The starting design was a nanobody set against loops and a short strand of a carbohydrate-binding family V/XII protein from an unclassified Mesorhizobium. Every structure and binding effect described here was predicted by computer rather than measured.

Target sequence: MADMHAQLAWLSERCGALEACVKELQERPVAQYRGVWANEETYKRGDMTTFGGSTWHCELDSSRGVRPGDGIGWRLMVKKGRDGRDAR

Starting nanobody, numbered sequentially rather than by an antibody scheme: QVQLQESGGGLVQAGGSLRLSCAASGRTSGIENMGWFRQAPGKEREFVAAINWSSGSTNYADSVKGRFTISRDNAKNTVYLQMNSLKPEDTAVYYCAADVLLSSGSLKHYWGQGTQVTVSS

In silico complex, binder last:
Amino acid sequence: MADMHAQLAWLSERCGALEACVKELQERPVAQYRGVWANEETYKRGDMTTFGGSTWHCELDSSRGVRPGDGIGWRLMVKKGRDGRDAR
Amino acid sequence: QVQLQESGGGLVQAGGSLRLSCAASGRTSGIENMGWFRQAPGKEREFVAAINWSSGSTNYADSVKGRFTISRDNAKNTVYLQMNSLKPEDTAVYYCAADVLLSSGSLKHYWGQGTQVTVSS
């Protein structure tokens, strides 16, 4: 009886700690591909776009109106191919 | 570490002009882009202009195209913003920003302290 109650209390506390950990992990930013860069879109850290045939990663908490390659906060991830036909 | 220092802000009447400067110092060898953002009280910080450090390619917010010109002096690690035909809506704190590519491959962005631009009607 006493051992069973102690195990239940320990498991309850452990479950609570695990639930908190899961919540923290679920709230972490996740990289998303957002398609071709658009002037009117607002991007966040972790978002990825295609622009000029290349793939770019947003490094700012909030980015709007900032063109990849010519602006602040875009990191080149994948350089465009030589055919360049997917550039916009 | 990179430090950014803005200068050239002030009070000007509508229709007037100002020229902002931002000098980068410290470990500047990895600068990829420099530019300007601005923030009016109670508003979100918004992009103004940027210049690619190696190519000189420029990018402007729609609200400033045709009125503002960004330029650079690579030898001085300095970027300039020539602001013409100023409007009261241009009133804000202007922040210099720089992207620096570190040897680790990480891109680090830096901000200046800001310089106040006030456009009176």
């Amino acid at each position: 009886m006493a051992d069973m109650h102690a195990q239940l209390a320990w498991l309850s506390e452990r479950c609570g700690a695990l639930e908190a950990c899961v919540k923290e992990l679920q709230e972490r930013p996740v990289a998303q591909y957002r398609g071709v860069w658009a002037n009117e879109e607002t991007y966040k850290r972790g978002d990825m776009t295609t622009f000029g045939g290349s793939t770019w990663h947003c490094e700012l908490d909030s980015s709007r109106g900032v063109r990849p390659g010519d602006g602040i906060g875009w990191r080149l991830m994948v350089k465009k191919g030589r055919d360049g036909r997917d550039a916009r | 570490q990179v430090q950014l220092q803005e200068s050239g802000g002030g009070l000007v009447q509508a229709g007037g002009s100002l020229r902002l400067s931002c000098a980068a110092s410290g470990r500047t060898s990895g600068i990829e882009n420099m530019g300007w953002f601005r923030q009016a009280p109670g508003k979100e910080r918004e992009f103004v202009a940027a210049i690619n450090w190696s190519s000189g390619s420029t990018n402007y917010a729609d609200s400033v195209k045709g009125r503002f010109t960004i330029s650079r002096d690579n030898a001085k690690n300095t970027v300039y913003l020539q602001m013409n035909s100023l409007k009261p809506e241009d009133t804000a704190v202007y922040y210099c920003a720089a992207d620096v590519l570190l040897s680790s491959g990480s891109l680090k962005h830096y901000w200046g302290q800001g310089t106040q631009v006030t456009v009176s009607s």

The binder's framework residues Phe37 and Phe47 together covered the target's Gly65, Val66 and Ile72. CDR2 hydrogen-bonded to the target's Arg67 and Asp70, while CDR3 lay across its Glu59, Leu60, Ile72, Gly73 and Arg75. Each round edited the best binder so far, called the reference.

Round 1 changed alanine 97 to glycine and aspartate 99 to tyrosine. Both CDR3 residues had packed on the target's Ile72, and Asp99 also hydrogen-bonded to the backbone of its Gly73. The modelled interface deteriorated, leaving no reliable pose. Lost packing or a bulky ring displacing the hydrogen bond could have been responsible.

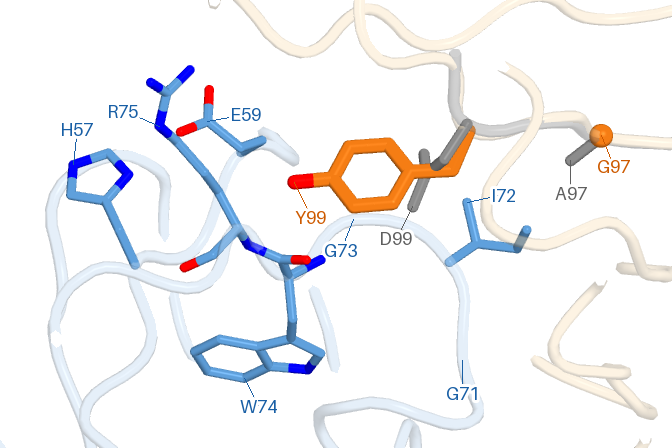
Aspartate 99 to tyrosine and alanine 97 to glycine, overlaid on the reference pose near target Ile72 and Gly73, with old side chains gray, new ones orange and target residues blue. Only one of the repeated predictions is pictured each time, with dashes for its possible hydrogen bonds; a bond that most other predictions lack is treated as absent in the text.

Round 2 took asparagine 33 to glutamine and asparagine 59 to tryptophan. Asn33, in CDR1, had grazed the target loop from Gly69 to Ile72. Asn59, in CDR2, had packed on target Arg67 and Asp70 and hydrogen-bonded to the arginine. The modelled interface deteriorated, and the binder could not be placed with confidence. Either larger side chain may have crowded the loop.

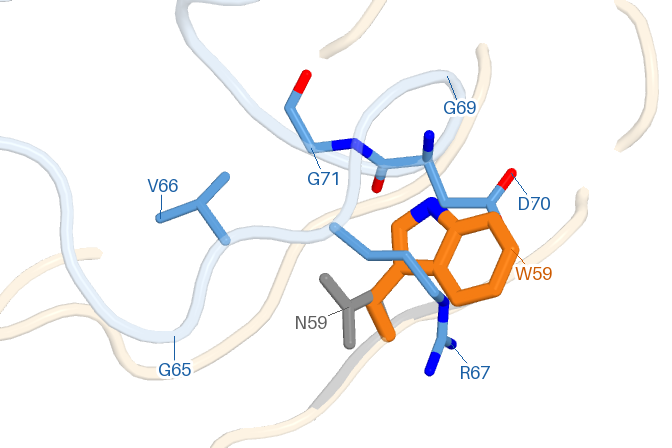
Asparagine 59 to tryptophan, overlaid on the reference pose by target Arg67 and Asp70.

Three CDR3 edits made up round 3: alanine 97 to valine, alanine 98 to proline and glycine 105 to asparagine. Ala97 had rested on the target's Ile72, Ala98 had brushed it, and Gly105 had skimmed target Arg75. Together they made the modelled interface deteriorate, with no dependable pose. Proline may have distorted the base of CDR3, though no edit was isolated.

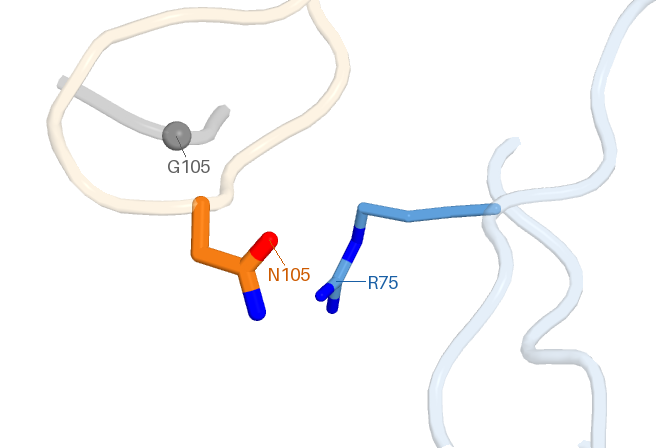
Glycine 105 to asparagine beside target Arg75.

Round 4 changed serine 106 to threonine, at a CDR3 position without lasting target contact. The modelled interface was essentially unchanged. Threonine made no steady contact either, so its extra methyl group probably had nothing to pack against.

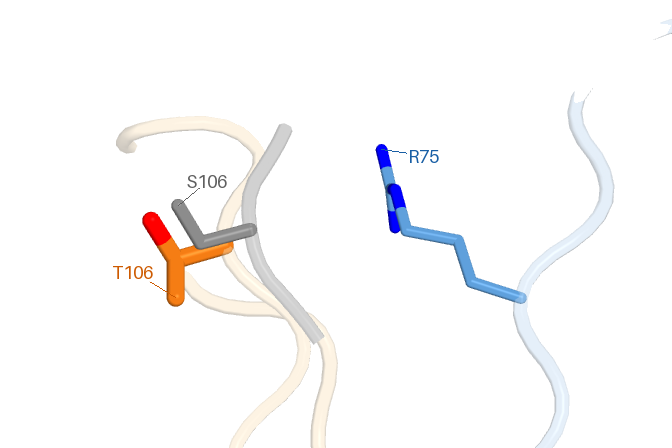
Serine 106 to threonine, shown with target Arg75.

Round 5 paired glycine 35 to methionine with serine 106 to glutamate. Gly35, in CDR1, had only just reached the target's Ile72, and Ser106 had no regular partner. The modelled interface deteriorated and its pose became uncertain. Methionine may have lacked room, although the added charge could also have mattered.

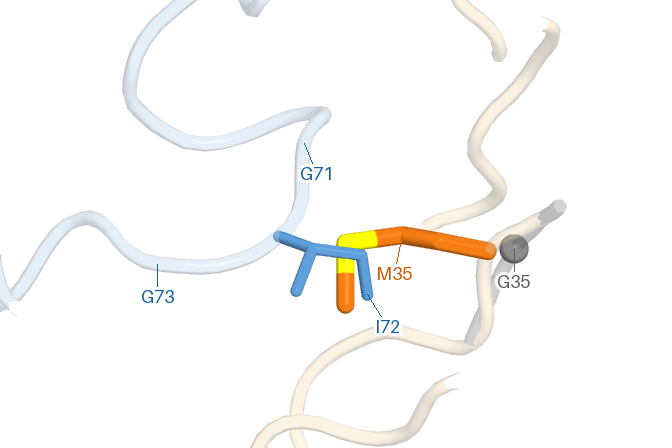
Glycine 35 to methionine, overlaid on the reference pose near target Gly71, Ile72 and Gly73.

Round 6 made one edit, aspartate 99 to isoleucine, at the residue that packed on target Ile72 and bonded to the Gly73 backbone. The modelled interface deteriorated, and no convincing pose emerged. Isoleucine's side chain cannot hydrogen-bond, suggesting that hydrophobic packing was no substitute for the polar contact.

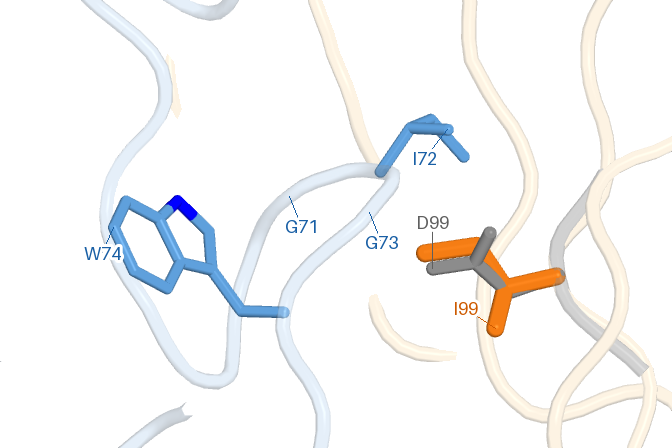
Aspartate 99 to isoleucine, overlaid on the reference pose by target Ile72 and Gly73.

Round 7 changed asparagine 33 to glycine, removing a side chain that lightly touched the target's Gly69 to Ile72. The modelled interface improved, and this variant became the reference. Gly33 made a backbone-to-backbone hydrogen bond with target Gly71, and binder Asn52 made another with target Asp70. The binder's Ala50 gained packing on target Ile72, while its Asn59 replaced Ser57 in bonding to Asp70. Glycine probably let the backbones approach more closely.

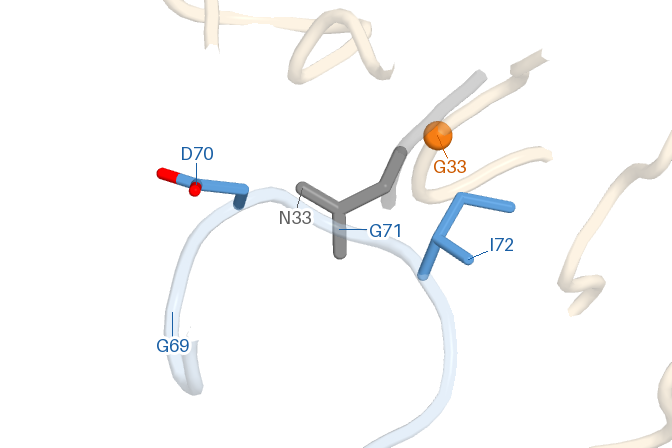
Asparagine 33 to glycine against target Gly69, Asp70, Gly71 and Ile72.

Round 8 combined glycine 33 to serine with alanine 97 to valine. Gly33 had held the backbone bond to target Gly71, and Ala97 now only brushed target Ile72. The modelled interface deteriorated sharply, without a trustworthy pose. Either addition might have disturbed the close approach.

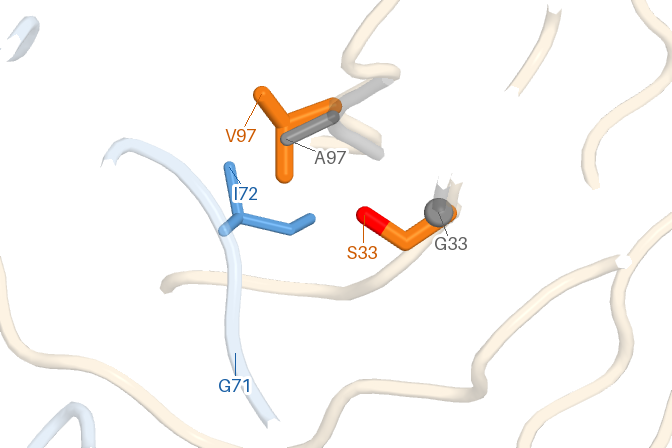
Glycine 33 to serine and alanine 97 to valine near target Gly71 and Ile72.

Round 9 tried glycine 33 to threonine alone, again at the partner of target Gly71. A large deterioration of the modelled interface followed, and no pose was secure. Threonine branches next to its backbone and may have obstructed the pairing.

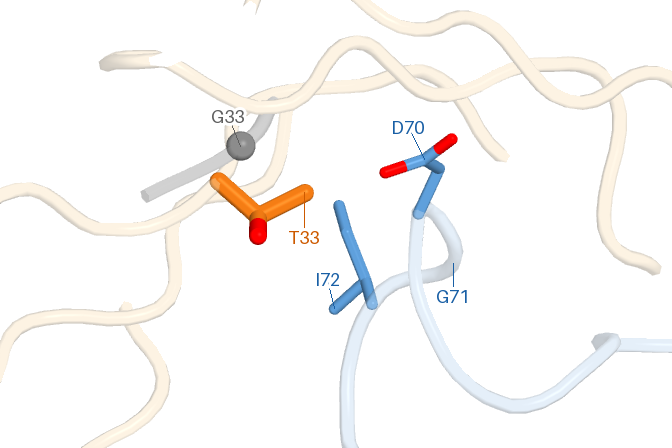
Glycine 33 to threonine beside target Asp70, Gly71 and Ile72.

Round 10 changed glycine 33 to asparagine, glycine 105 to aspartate and histidine 109 to isoleucine. Gly33 had bonded to target Gly71, Gly105 had no persistent contact, and His109, in CDR3, had packed on target Leu60. The modelled interface improved, and all three edits entered the reference.

The restored Asn33 packed on target Asp70 and Gly71 and hydrogen-bonded to the Gly71 backbone, so glycine was not the only workable residue there. Asp105 just reached target Arg75, and Ile109 covered target Glu59, Leu60 and Gly73. The CDR2 contacts gained in round 7 disappeared, while the binder's Ser57, Thr58 and Asp62 bonded to the target's Asp70, Arg67 and Asn39, respectively. Broader nonpolar packing by Ile109 may have helped, but the credit could not be divided.

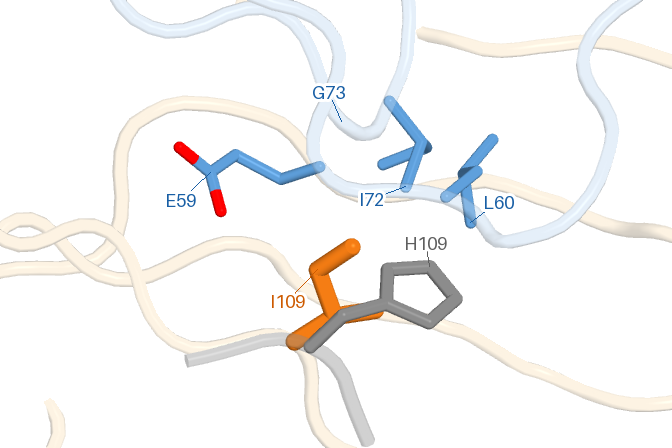
Histidine 109 to isoleucine among target Glu59, Leu60, Ile72 and Gly73.

Round 11 edited CDR2, taking alanine 50 to asparagine and asparagine 59 to histidine. Ala50 had packed on target Gly71, and Asn59 on target Arg67 and Asp70. With both edits the modelled interface improved, giving a new reference.

Each kept its packing and added a hydrogen bond, Asn50 to the target's Asp70 backbone and His59 to its Arg67. Binder Asn52 also bonded to Asp70, and Ile109 reached target Ile72, although the bonds from binder Ser57, Thr58 and Asp62 were lost. The pair appeared to suit a loop offering exposed backbone and charged groups to polar partners.

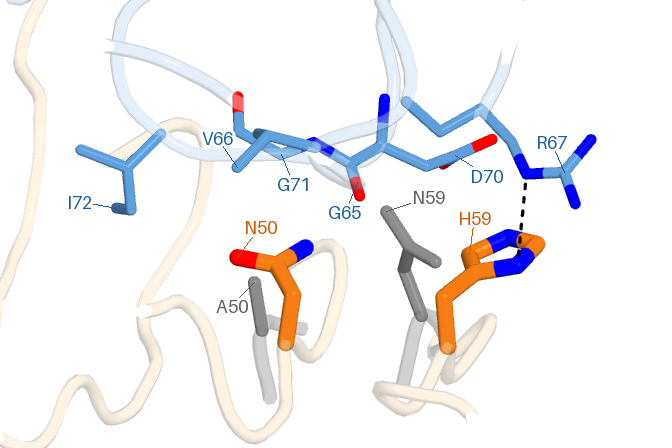
Alanine 50 to asparagine and asparagine 59 to histidine along target Arg67, Asp70 and Gly71.

Round 12 changed serine 57 to asparagine and leucine 101 to serine. Ser57 had grazed target Asp70, and Leu101, in CDR3, had lain against target Arg75. The modelled interface stayed about level, so the reference stood. Asn57 touched Asp70 just as lightly and Ser101 made no steady contact, suggesting that the leucine's packing was dispensable.

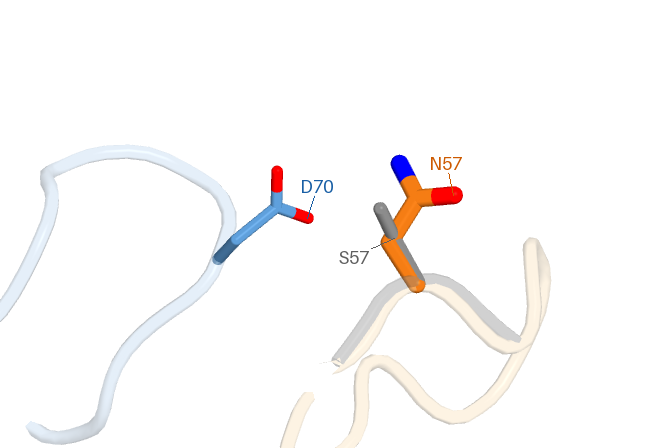
Serine 57 to asparagine near target Asp70.

Round 13 took serine 57 to lysine, at the same faint contact with target Asp70. The modelled interface showed no real change, and the edit was not kept. Lys57 did form a salt bridge with Asp70, but the cost of desolvating and ordering a flexible lysine may have cancelled the benefit.

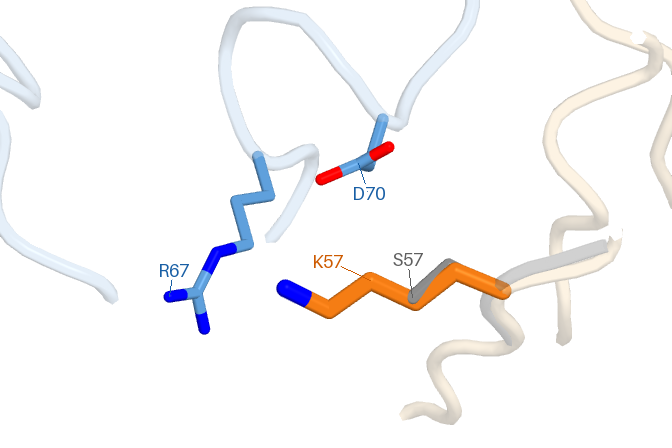
Serine 57 to lysine with target Arg67 and Asp70.

Round 14 joined asparagine 50 to aspartate with alanine 97 to proline. Asn50 had bonded to the target's Asp70 backbone and packed on its Gly71, while Ala97 had packed on its Ile72. The modelled interface deteriorated. Pro97 still met Ile72, and Asp50 shifted both its packing and its backbone bond to that residue. Binder Asn52 lost a bond to the target's Gly69 backbone, and Phe37 left target Val66. Aspartate lacks asparagine's hydrogen-bond donor and brings negative charge near Asp70, which might explain the rearrangement, though proline could have contributed.

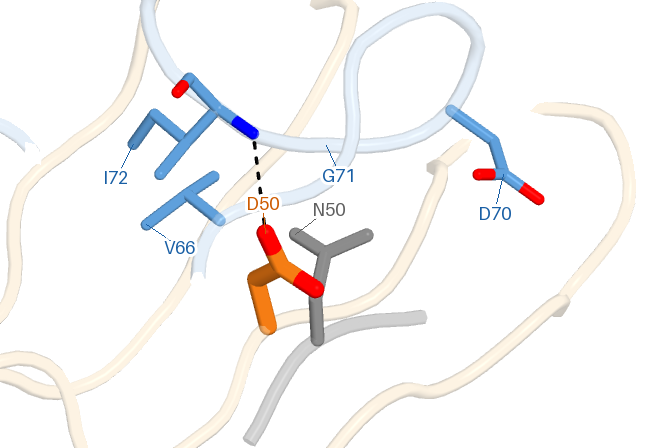
Asparagine 50 to aspartate near target Val66, Asp70, Gly71 and Ile72.

Round 15 changed methionine 34 to serine, histidine 59 to aspartate and aspartate 99 to valine. Met34, in CDR1, had skimmed target Ile72, His59 had engaged target Arg67 and Asp70, and Asp99 had held target Ile72 and Gly73. The modelled interface deteriorated greatly, with no credible pose. Valine could not supply the side-chain bond to Gly73, and the other edits may have weakened the nanobody's core or repelled Asp70.

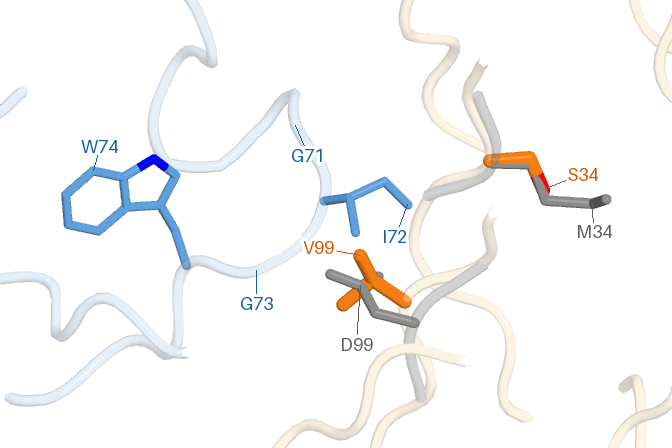
Aspartate 99 to valine and methionine 34 to serine, overlaid on the reference pose near target Ile72 and Gly73.

In round 16 the edits were aspartate 99 to serine and leucine 107 to phenylalanine. Asp99 had contacted target Ile72 and Gly73, while Leu107, in CDR3, had spanned target Glu59, Gly73, Trp74 and Arg75. The modelled interface deteriorated steeply. Ser99 only brushed Ile72, and Phe107 retained just Glu59 and Arg75. Binder Asn33 lost its bond to target Gly71, and Ile109 came off target Glu59 and Leu60. A shortened polar side chain and a bulkier ring may together have unseated CDR3.

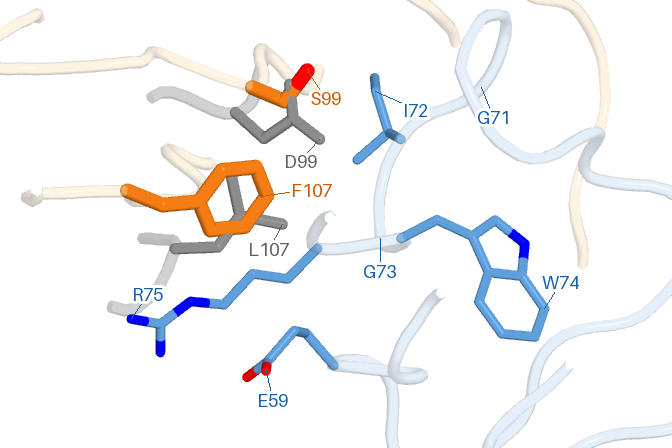
Aspartate 99 to serine and leucine 107 to phenylalanine by target Glu59, Ile72, Gly73, Trp74 and Arg75.

Round 17 changed asparagine 33 to arginine, histidine 59 to asparagine and aspartate 99 to asparagine. The old residues had hydrogen-bonded to the target's Gly71, Arg67 and Gly73, respectively. The deterioration in the modelled interface was large, and the pose was unresolved. Asn59 had served in earlier references, so arginine's bulk or the lost charge at position 99 seemed likelier causes.

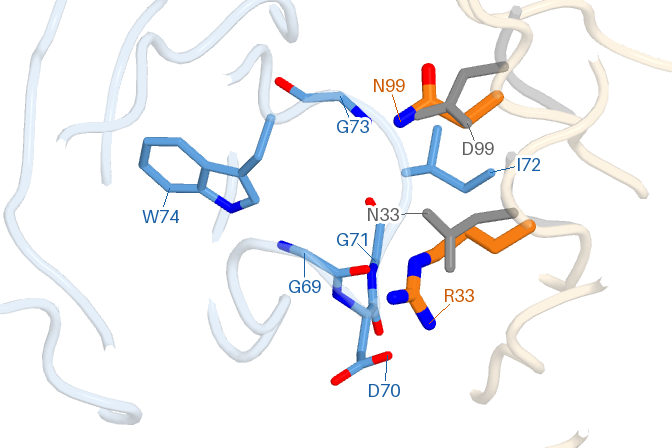
Asparagine 33 to arginine and aspartate 99 to asparagine, overlaid on the reference pose along target Gly69 to Trp74.

The best design was the reference from round 11, whose confidently modelled interface was greatly improved over the start. It carried alanine 50 to asparagine, asparagine 59 to histidine, glycine 105 to aspartate and histidine 109 to isoleucine, with position 33 back at asparagine.

Final nanobody: QVQLQESGGGLVQAGGSLRLSCAASGRTSGIENMGWFRQAPGKEREFVANINWSSGSTHYADSVKGRFTISRDNAKNTVYLQMNSLKPEDTAVYYCAADVLLSSDSLKIYWGQGTQVTVSS

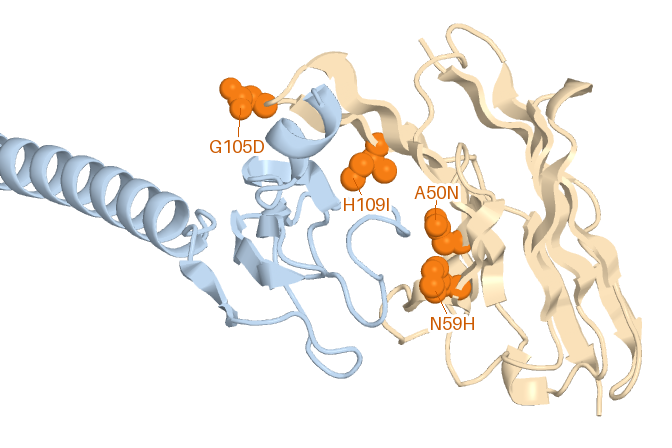
The whole final complex, with the target pale blue, the binder pale orange and side chains differing from the start as orange spheres.

Against this target, the predictions favored compact polar partners for the loop from Arg67 to Gly73, supplied by the binder's Asn33, Asn50, Asn52, His59 and Asp99. Around them they favored nonpolar packing: binder Phe37 and Phe47 over target Val66, Ala97 at target Ile72, Leu107 along the target's Trp74 and Arg75, and Ile109 and Trp111 on target Leu60. Binder positions 57 and 101 tolerated the changes tried, as did 106 with threonine.

The predictions argued against replacing the binder's Asp99 or putting threonine at its position 33, where glycine or asparagine worked. Less certainly, because those edits came in groups, they disfavored anything but alanine at binder position 97, aspartate at 50 or 59, and bulky side chains at 33, 35, 59 or 107.